# Exploring a minibinder for a Fagales FBD domain-containing protein

The target is an FBD domain-containing protein from Fagales: MVPNIQSRQALTYAVEVAELLPHMPIFKNLEYLAFDESLVNLDSVALLKILQKSPCLKTMEFYGEINLSLDCERNDRILDPVPPCFLSQLNCIKVCNYEGDEKELSAVKILLKNAVALDKMVITCSHHFVEDLENLKKVHEQLLKLRRGSKHCELVFDLYLS

Starting binder: MSKSEKRKRKLEKLLKKLRELQETDDEEEREEVLEEIADILSGFPNIEFRFKGEPPGSYKISDGKVYISNIDKEDFAHILILLALAYFEEVEQ

The predicted pose of the binder on its target:
């Protein structure tokens, strides 16, 4: 189905965008990003560029899986340099449908290591863990062992966030 | 065609449609161009942006429709530039 832009405000803005596209903008007031995708790759150049351009970002939410697809040797460098928001303003990261596979753990590991201002990370496990509580406990223990770049970061581990 | 060439063509298509919108006087043709722009934007990643302010601003895609509220022209242009870059990078990787 073709999307419909119904606002005259959007029309005016589209015209002005043609004049601004050569510029690399910074979001001075952006406080929240949510990714409504079934899978987001943390090594995505696009995601990394958004993070670099969002110095005031406070909350980042992933509705689906977040994975790290690079091999182990490059994983340590995908957030080098560390995005400015990771150093100051980013205080909450939410992963809403954690499936518990290795690529997902690798992505969470890198986020926890590098988000040094983080107050909490909320991990809500996918619905299928309700039927496998032993695996849920294993996943929780794996997450608790991860290095945290933020000394005050709380790991909130949920199963029933309906 | 190389990944760089595909990315450039898709960005050029968006820029062309935006310019056509500026130059079109006929209302029916303007609506057709807007639908083409919306179609291009719907191919972008589903990312929701919320900006501080009174009232706060937001941009998101839901059910194939683009919702924009209280976004000034600079922030909207930034969103389109970043989404266009994200779209081209994600498609090619």

Every structure and effect on binding described here is computed rather than measured.

## Mutant 1: proline 45 to isoleucine, leucine 85 to valine

Problem: Binder loop residue Pro45 grazes target Glu37; Leu85, in helix 3, grazes target Met24 and Lys49. Imagine both replaced. How would affinity compare?

Solution: Predicted affinity is much higher, so this mutant becomes the incumbent, the basis for further replacements. The binder shifts, and Val85 nestles against target Ala14 and Ala46, while Ile45 makes no lasting contact. Compact valine may fit better between those helical residues, though neither replacement is tested alone.

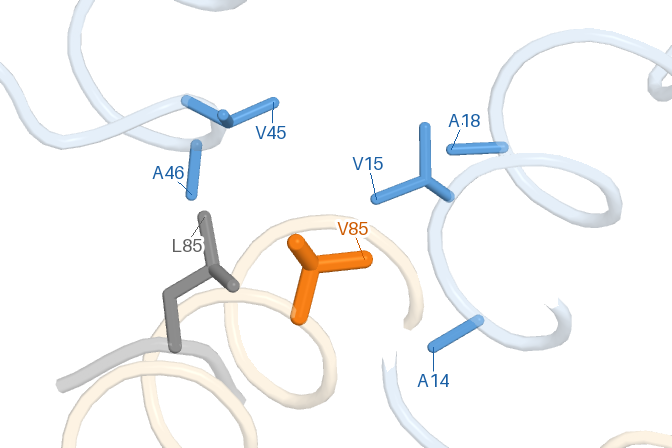
Leucine 85 (gray, overlaid on the new pose) to valine (orange), with target Ala14 and Ala46 (blue). Dashes in these pictures mark polar contacts in a single prediction; some don't hold up in repeat predictions, and the text doesn't count them.

## Mutant 2: phenylalanine 88 to leucine, glutamate 92 to methionine

Problem: In binder helix 3, Phe88 touches target Ala14; Glu92 touches target Ser7 and Leu11 and hydrogen-bonds to Arg8's backbone. True or false: these replacements weaken binding.

Solution: False; predicted binding barely shifts, and the incumbent stays. Leu88 loses steady contact, while Met92 meets target Ser7, Ala10 and Leu11. Hydrophobic packing may offset the losses.

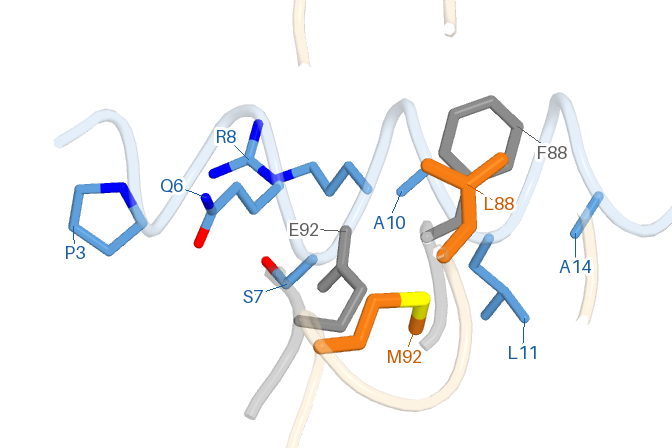
Glutamate 92 to methionine and phenylalanine 88 to leucine, with target Leu11 and Ala14.

## Mutant 3: lysine 52 to methionine, isoleucine 81 to leucine, alanine 86 to serine, glutamate 92 to leucine

Problem: Binder loop residue Lys52 contacts target Asn29 and Glu31. In helix 3, Ile81 meets target Leu21, Ala86 grazes target Ala46, and Glu92 bonds to target Arg8. Does binding get worse or better?

Solution: Worse, the prediction says. Met52 adds target Cys56, Leu81 moves to target Leu20 and Met24, and Leu92 touches only target Ala10. Losing glutamate's contacts or introducing polar Ser86 may contribute.

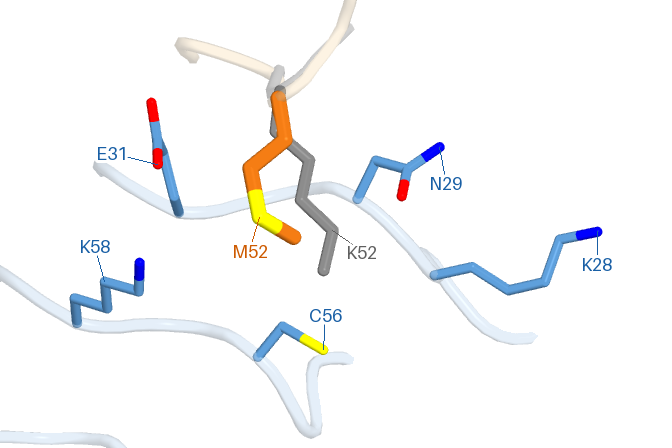
Lysine 52 to methionine, with target Asn29, Glu31 and Cys56.

## Mutant 4: asparagine 46 to glutamine, glutamate 92 to glutamine

Problem: Asn46, in binder strand 1, pairs backbones with target Asp36; Glu92 holds target Ser7, Arg8 and Leu11. With glutamine at both positions, how would affinity compare?

Solution: Predicted affinity is far lower, with no reliable binding arrangement. The contacts leave this cost of two conservative replacements unexplained.

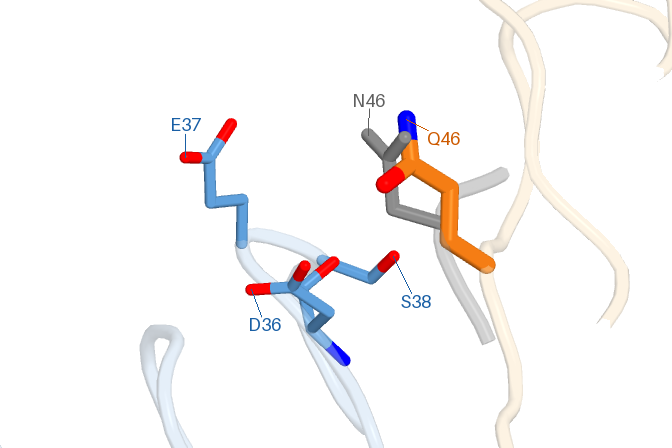
Asparagine 46 to glutamine, with target Asp36 and Glu37.

## Mutant 5: asparagine 46 to glutamate, phenylalanine 49 to serine, lysine 52 to histidine, glutamate 92 to aspartate

Problem: Binder strand residue Phe49 touches target Leu30, Leu33 and Ile50. Asn46, Lys52 and Glu92 bond to target Asp36, Asn29 and Arg8, respectively. True or false: binding weakens.

Solution: True, sharply so in the prediction, and placement is uncertain. Serine plausibly leaves a hydrophobic patch unfilled.

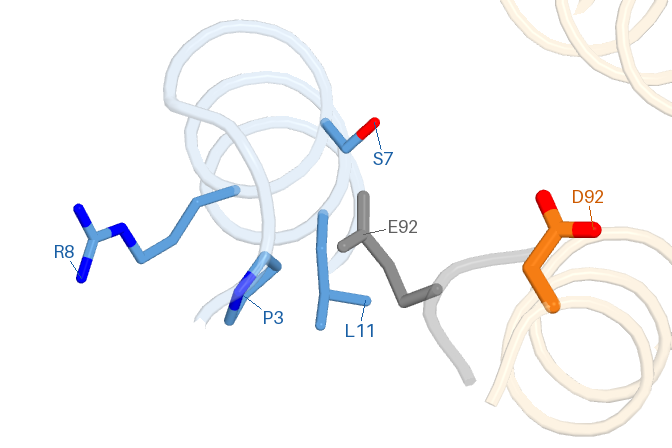
Glutamate 92 to aspartate, overlaid on the incumbent's pose, with target Ser7 and Arg8.

## Mutant 6: arginine 19 to glutamate, phenylalanine 44 to tyrosine, glutamate 48 to leucine, alanine 86 to valine

Problem: Binder Arg19 (helix 1) and Ala86 graze target Tyr13 and Ala46, respectively. Phe44 (loop) lacks steady contact; Glu48 (strand 1) touches target Tyr32 and pairs with Ala34. Is binding worse or better?

Solution: Much worse, computationally, with no dependable pose. Reversing the charge at position 19 might repel target Glu16.

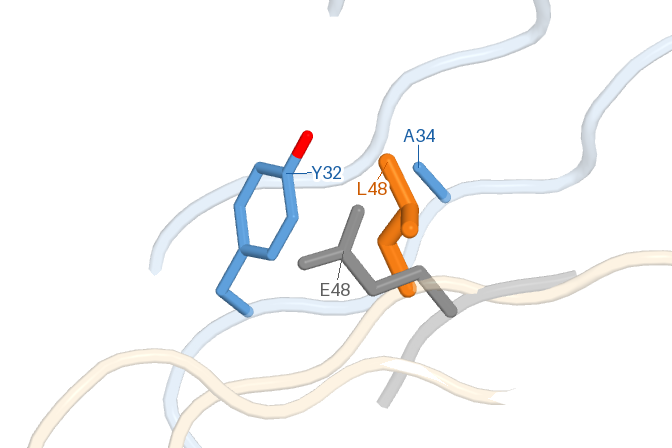
Glutamate 48 to leucine, with target Tyr32 and Ala34.

## Mutant 7: arginine 19 to leucine, glutamate 48 to leucine, histidine 78 to valine, leucine 82 to histidine

Problem: Binder Arg19 and Glu48 border target Tyr13 and Tyr32. In helix 3, His78 and Leu82 both touch target Met24 and Phe27. Imagine all four replaced. How would affinity compare?

Solution: Expected affinity is much lower, and the pose is unresolved. Polar histidine may suit Leu82's largely hydrophobic surroundings poorly.

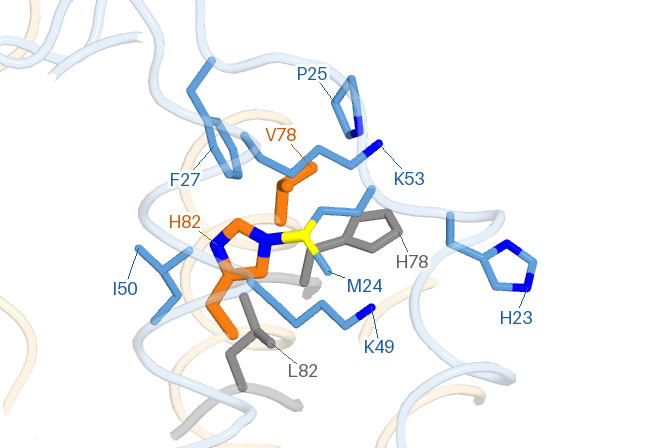
Leucine 82 to histidine and histidine 78 to valine, with target Met24 and Phe27.

## Mutant 8: leucine 15 to isoleucine, isoleucine 47 to valine, aspartate 75 to tyrosine, isoleucine 81 to valine

Problem: Binder Leu15 (helix 1) touches target Tyr13, and Ile47 (strand 1) target Leu33 and Phe35. Asp75 and Ile81 (helix 3) meet target Phe27 and Leu21, respectively. True or false: binding weakens.

Solution: False; modelled binding is roughly unchanged, and the incumbent stays. Tyr75 adds target Pro25 and a bond to Ile26's backbone, Val47 trades target Leu33 for Leu39, and Val81 packs loosely. Gains and losses may cancel.

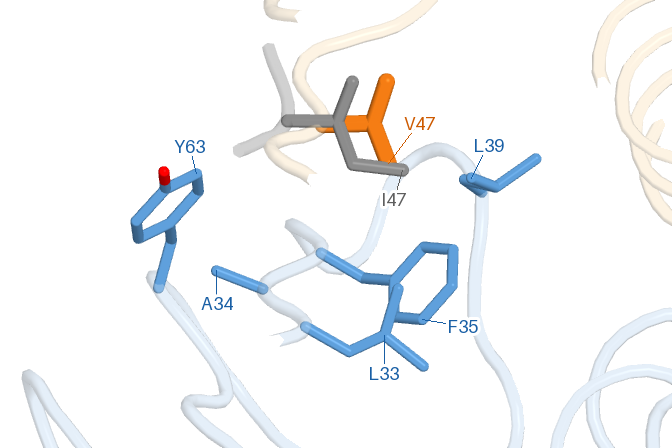
Isoleucine 47 to valine, with target Leu33, Phe35 and Leu39.

## Mutant 9: phenylalanine 51 to valine, histidine 78 to valine, alanine 86 to tyrosine, phenylalanine 88 to glutamate

Problem: Binder strand residue Phe51 touches target Asn29 and Leu30; His78, Ala86 and Phe88 border target Pro25, Ala46 and Ala14, respectively. Does binding suffer or improve?

Solution: It is predicted to suffer greatly, without a trustworthy pose. Removing both phenylalanines probably sacrifices hydrophobic packing.

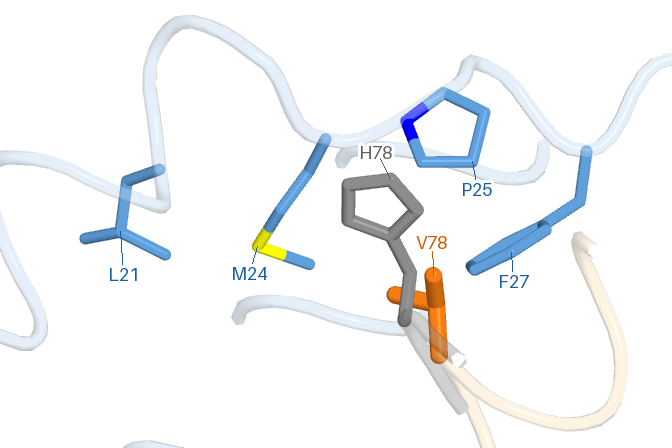
Histidine 78 to valine, with target Met24, Pro25 and Phe27.

## Mutant 10: asparagine 46 to tryptophan, glutamate 48 to aspartate, leucine 82 to tyrosine, glutamate 89 to aspartate

Problem: Binder Asn46 and Glu48 pair with the target's strand, Leu82 touches target Phe27 and Ile50, and Glu89 (helix 3) hydrogen-bonds to target Ser44 and Val45. How would this mutant's affinity compare?

Solution: Computed affinity is far lower, and placement is unclear. Tyrosine may crowd its site, while Asp89 may fall short of glutamate's partners.

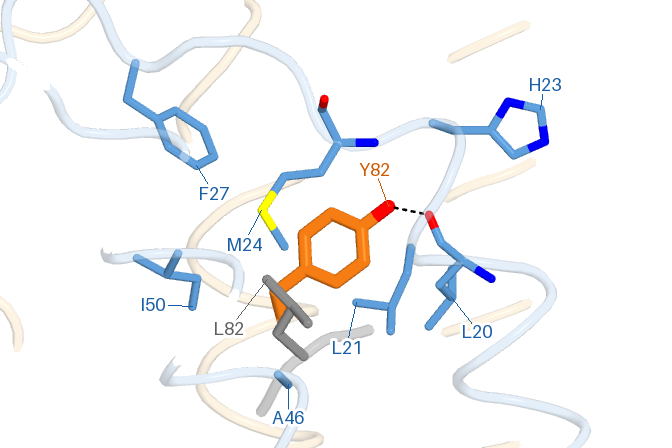
Leucine 82 to tyrosine, with target Met24, Phe27 and Ile50.

## Mutant 11: glutamate 48 to isoleucine, phenylalanine 49 to leucine

Problem: Binder Glu48 lies against target Tyr32, and Phe49 against target Leu30, Leu33 and Ile50. True or false: binding weakens.

Solution: True; predicted binding falls steeply, leaving no reliable pose. Both newcomers can still form backbone bonds, suggesting that side-chain fit also matters along this strand.

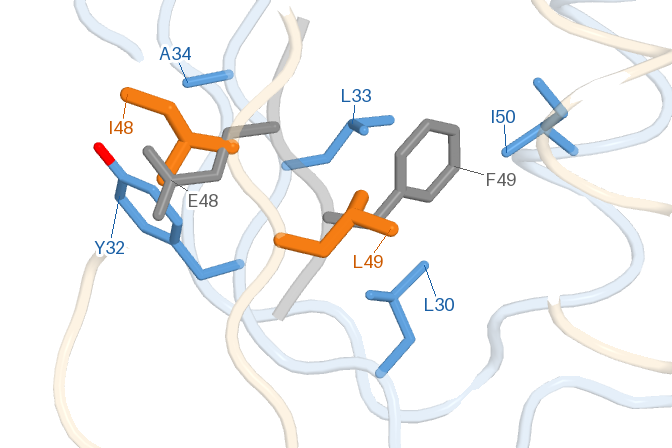
Phenylalanine 49 to leucine and glutamate 48 to isoleucine, with target Tyr32 and Leu33.

## Mutant 12: histidine 78 to tyrosine, glutamate 89 to valine

Problem: Binder His78 touches target Met24, Pro25 and Phe27; Glu89 bonds to target Ser44 and Val45. Is binding worse or better?

Solution: Far worse, by prediction, with uncertain placement. Valine cannot supply glutamate's side-chain hydrogen bonds, although tyrosine's bulk could also be responsible.

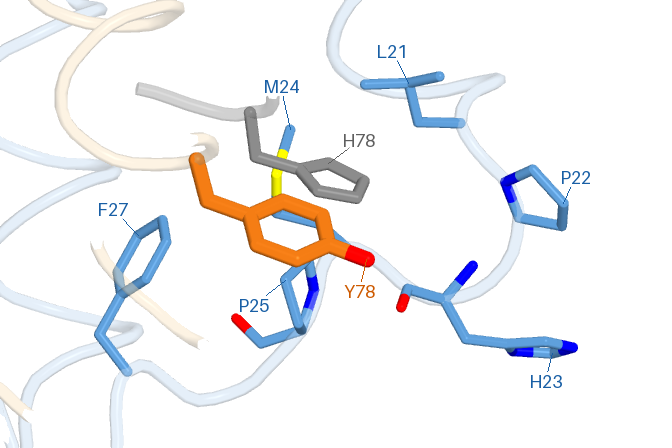
Histidine 78 to tyrosine, overlaid on the incumbent's pose, with target Met24 and Pro25.

## Mutant 13: glutamate 48 to lysine, phenylalanine 49 to tyrosine, isoleucine 79 to phenylalanine, glutamate 89 to lysine

Problem: Binder Glu48, Phe49, Ile79 (helix 3) and Glu89 contact target Tyr32, Leu33, Phe27 and Ser44, respectively. Imagine them replaced. How would affinity compare?

Solution: Modelled affinity is much lower, and no convincing pose emerges. Lys89 cannot accept glutamate's hydrogen bonds, and the larger aromatics may crowd the interface.

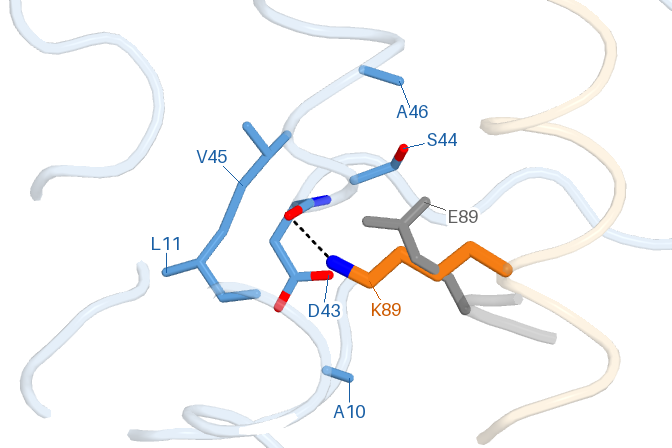
Glutamate 89 to lysine, with target Ser44 and Val45.

## Mutant 14: leucine 15 to glutamate, phenylalanine 44 to lysine, asparagine 46 to phenylalanine, phenylalanine 88 to tyrosine

Problem: Binder Leu15, Asn46 and Phe88 touch target Tyr13, Asp36 and Ala14, respectively; Phe44 has no steady partner. True or false: binding weakens.

Solution: True, by a large predicted margin. Yet Phe46 adds target Ala34 and Tyr63, and Tyr88 bonds to target Ala10's backbone. The contacts do not explain the decline.

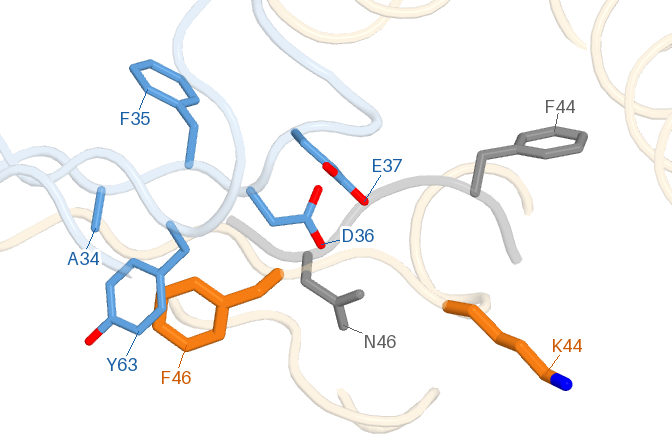
Asparagine 46 to phenylalanine and phenylalanine 44 to lysine, with target Asp36 and Tyr63.

## Mutant 15: arginine 50 to lysine, alanine 86 to serine

Problem: Binder strand residue Arg50 pairs with target Glu31 and Tyr32, resting against the latter; Ala86 grazes target Ala46. Does binding worsen or improve?

Solution: Predicted binding worsens greatly despite unchanged contacts, so the cause is unclear. Ser86 also appears in mutant 3's decline, but is never isolated.

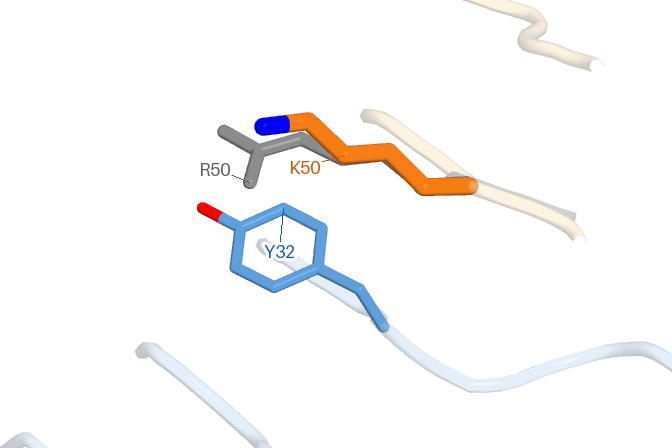
Arginine 50 to lysine, with target Tyr32.

## Mutant 16: phenylalanine 44 to glutamine, aspartate 75 to tyrosine, histidine 78 to glycine, glutamate 92 to methionine

Problem: Binder Phe44 lacks steady contact, Asp75 and His78 share target Phe27, and Glu92 bonds to target Arg8. Imagine all four replaced. How would affinity compare?

Solution: Predicted affinity is higher, making this the incumbent. Tyr75 covers target Pro25 and Phe27 and hydrogen-bonds to Asn29 and the backbones of Ile26 and Lys28. Met92 touches target Ala10; Gln44 and Gly78 make only glancing contact. Since Tyr75 comes with no net gain in mutant 8, glycine may give its ring room here, though no replacement earns sole credit.

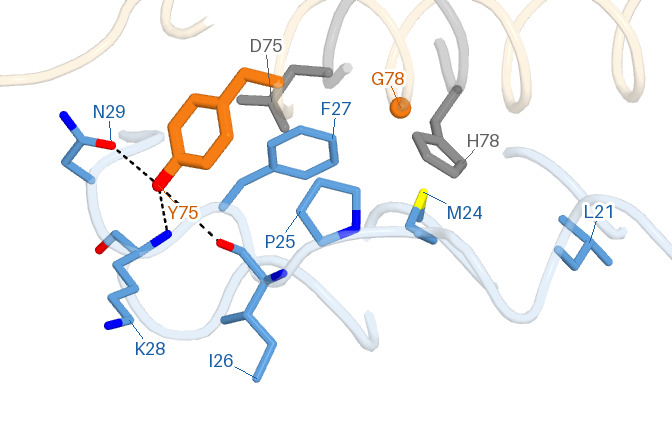
Aspartate 75 to tyrosine and histidine 78 to glycine, with target Pro25, Phe27 and Asn29.

## Mutant 17: tyrosine 75 to leucine, glutamate 89 to tyrosine

Problem: Binder Tyr75 bonds to target Ile26, Lys28 and Asn29, and Glu89 to target Ser44, Val45 and Ala46. True or false: binding weakens.

Solution: True; computed binding is far weaker, with no dependable pose. Both hydrogen-bond networks are probably disrupted.

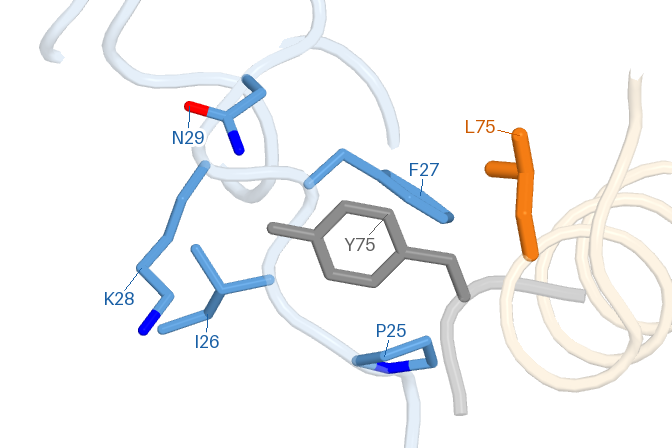
Tyrosine 75 to leucine, with target Ile26, Lys28 and Asn29.

## Mutant 18: glutamine 44 to arginine, isoleucine 47 to asparagine, phenylalanine 51 to tryptophan, phenylalanine 88 to isoleucine

Problem: Binder Gln44 grazes target Glu37; Ile47, Phe51 and Phe88 meet patches around target Phe35, Phe27 and Tyr13, respectively. Is binding worse or better?

Solution: Much worse in the prediction, with placement unresolved. Asparagine's polarity and the reshaped side chains at 51 and 88 may spoil hydrophobic packing.

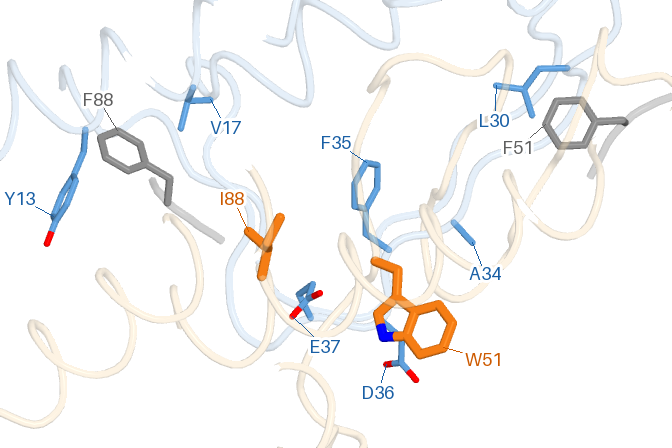
Phenylalanine 51 to tryptophan and phenylalanine 88 to isoleucine, overlaid on the incumbent's pose, with target Tyr13 and Leu30.

## What this target wants

The best predicted design is mutant 16, which also carries mutant 1's replacements: MSKSEKRKRKLEKLLKKLRELQETDDEEEREEVLEEIADILSGQINIEFRFKGEPPGSYKISDGKVYISNIDKEYFAGILILLAVAYFEEVMQ

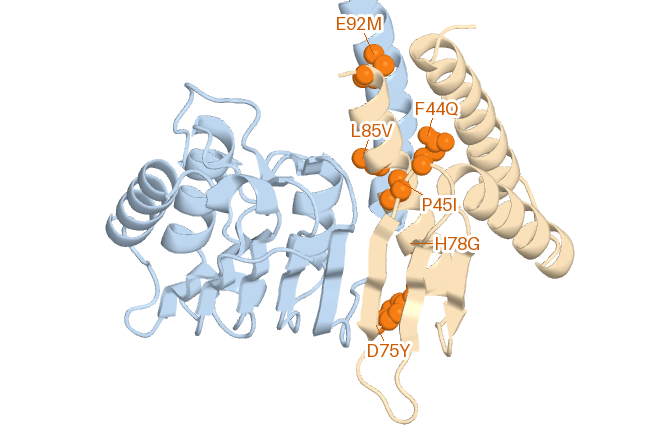
The final complex, with the target pale blue, the binder pale orange and replaced side chains as orange spheres.

The predictions favor pairing binder residues 46 to 52 with the target's backbone from Asn29 to Asp36, with hydrophobic Ile47, Phe49 and Phe51 supplying packing. In helix 3, they favor nonpolar Leu82, compact Val85 and the hydrogen-bond acceptor Glu89, plus Tyr75 together with tiny Gly78 beside the target's Phe27 loop. Methionine is tolerated at binder position 92.

The predictions argue against replacing binder Asn46, Glu48, Phe49, Phe51, Leu82 or Glu89, or enlarging Ala86. Every mutant doing so fares worse, although each carries several replacements, so these preferences remain inferences.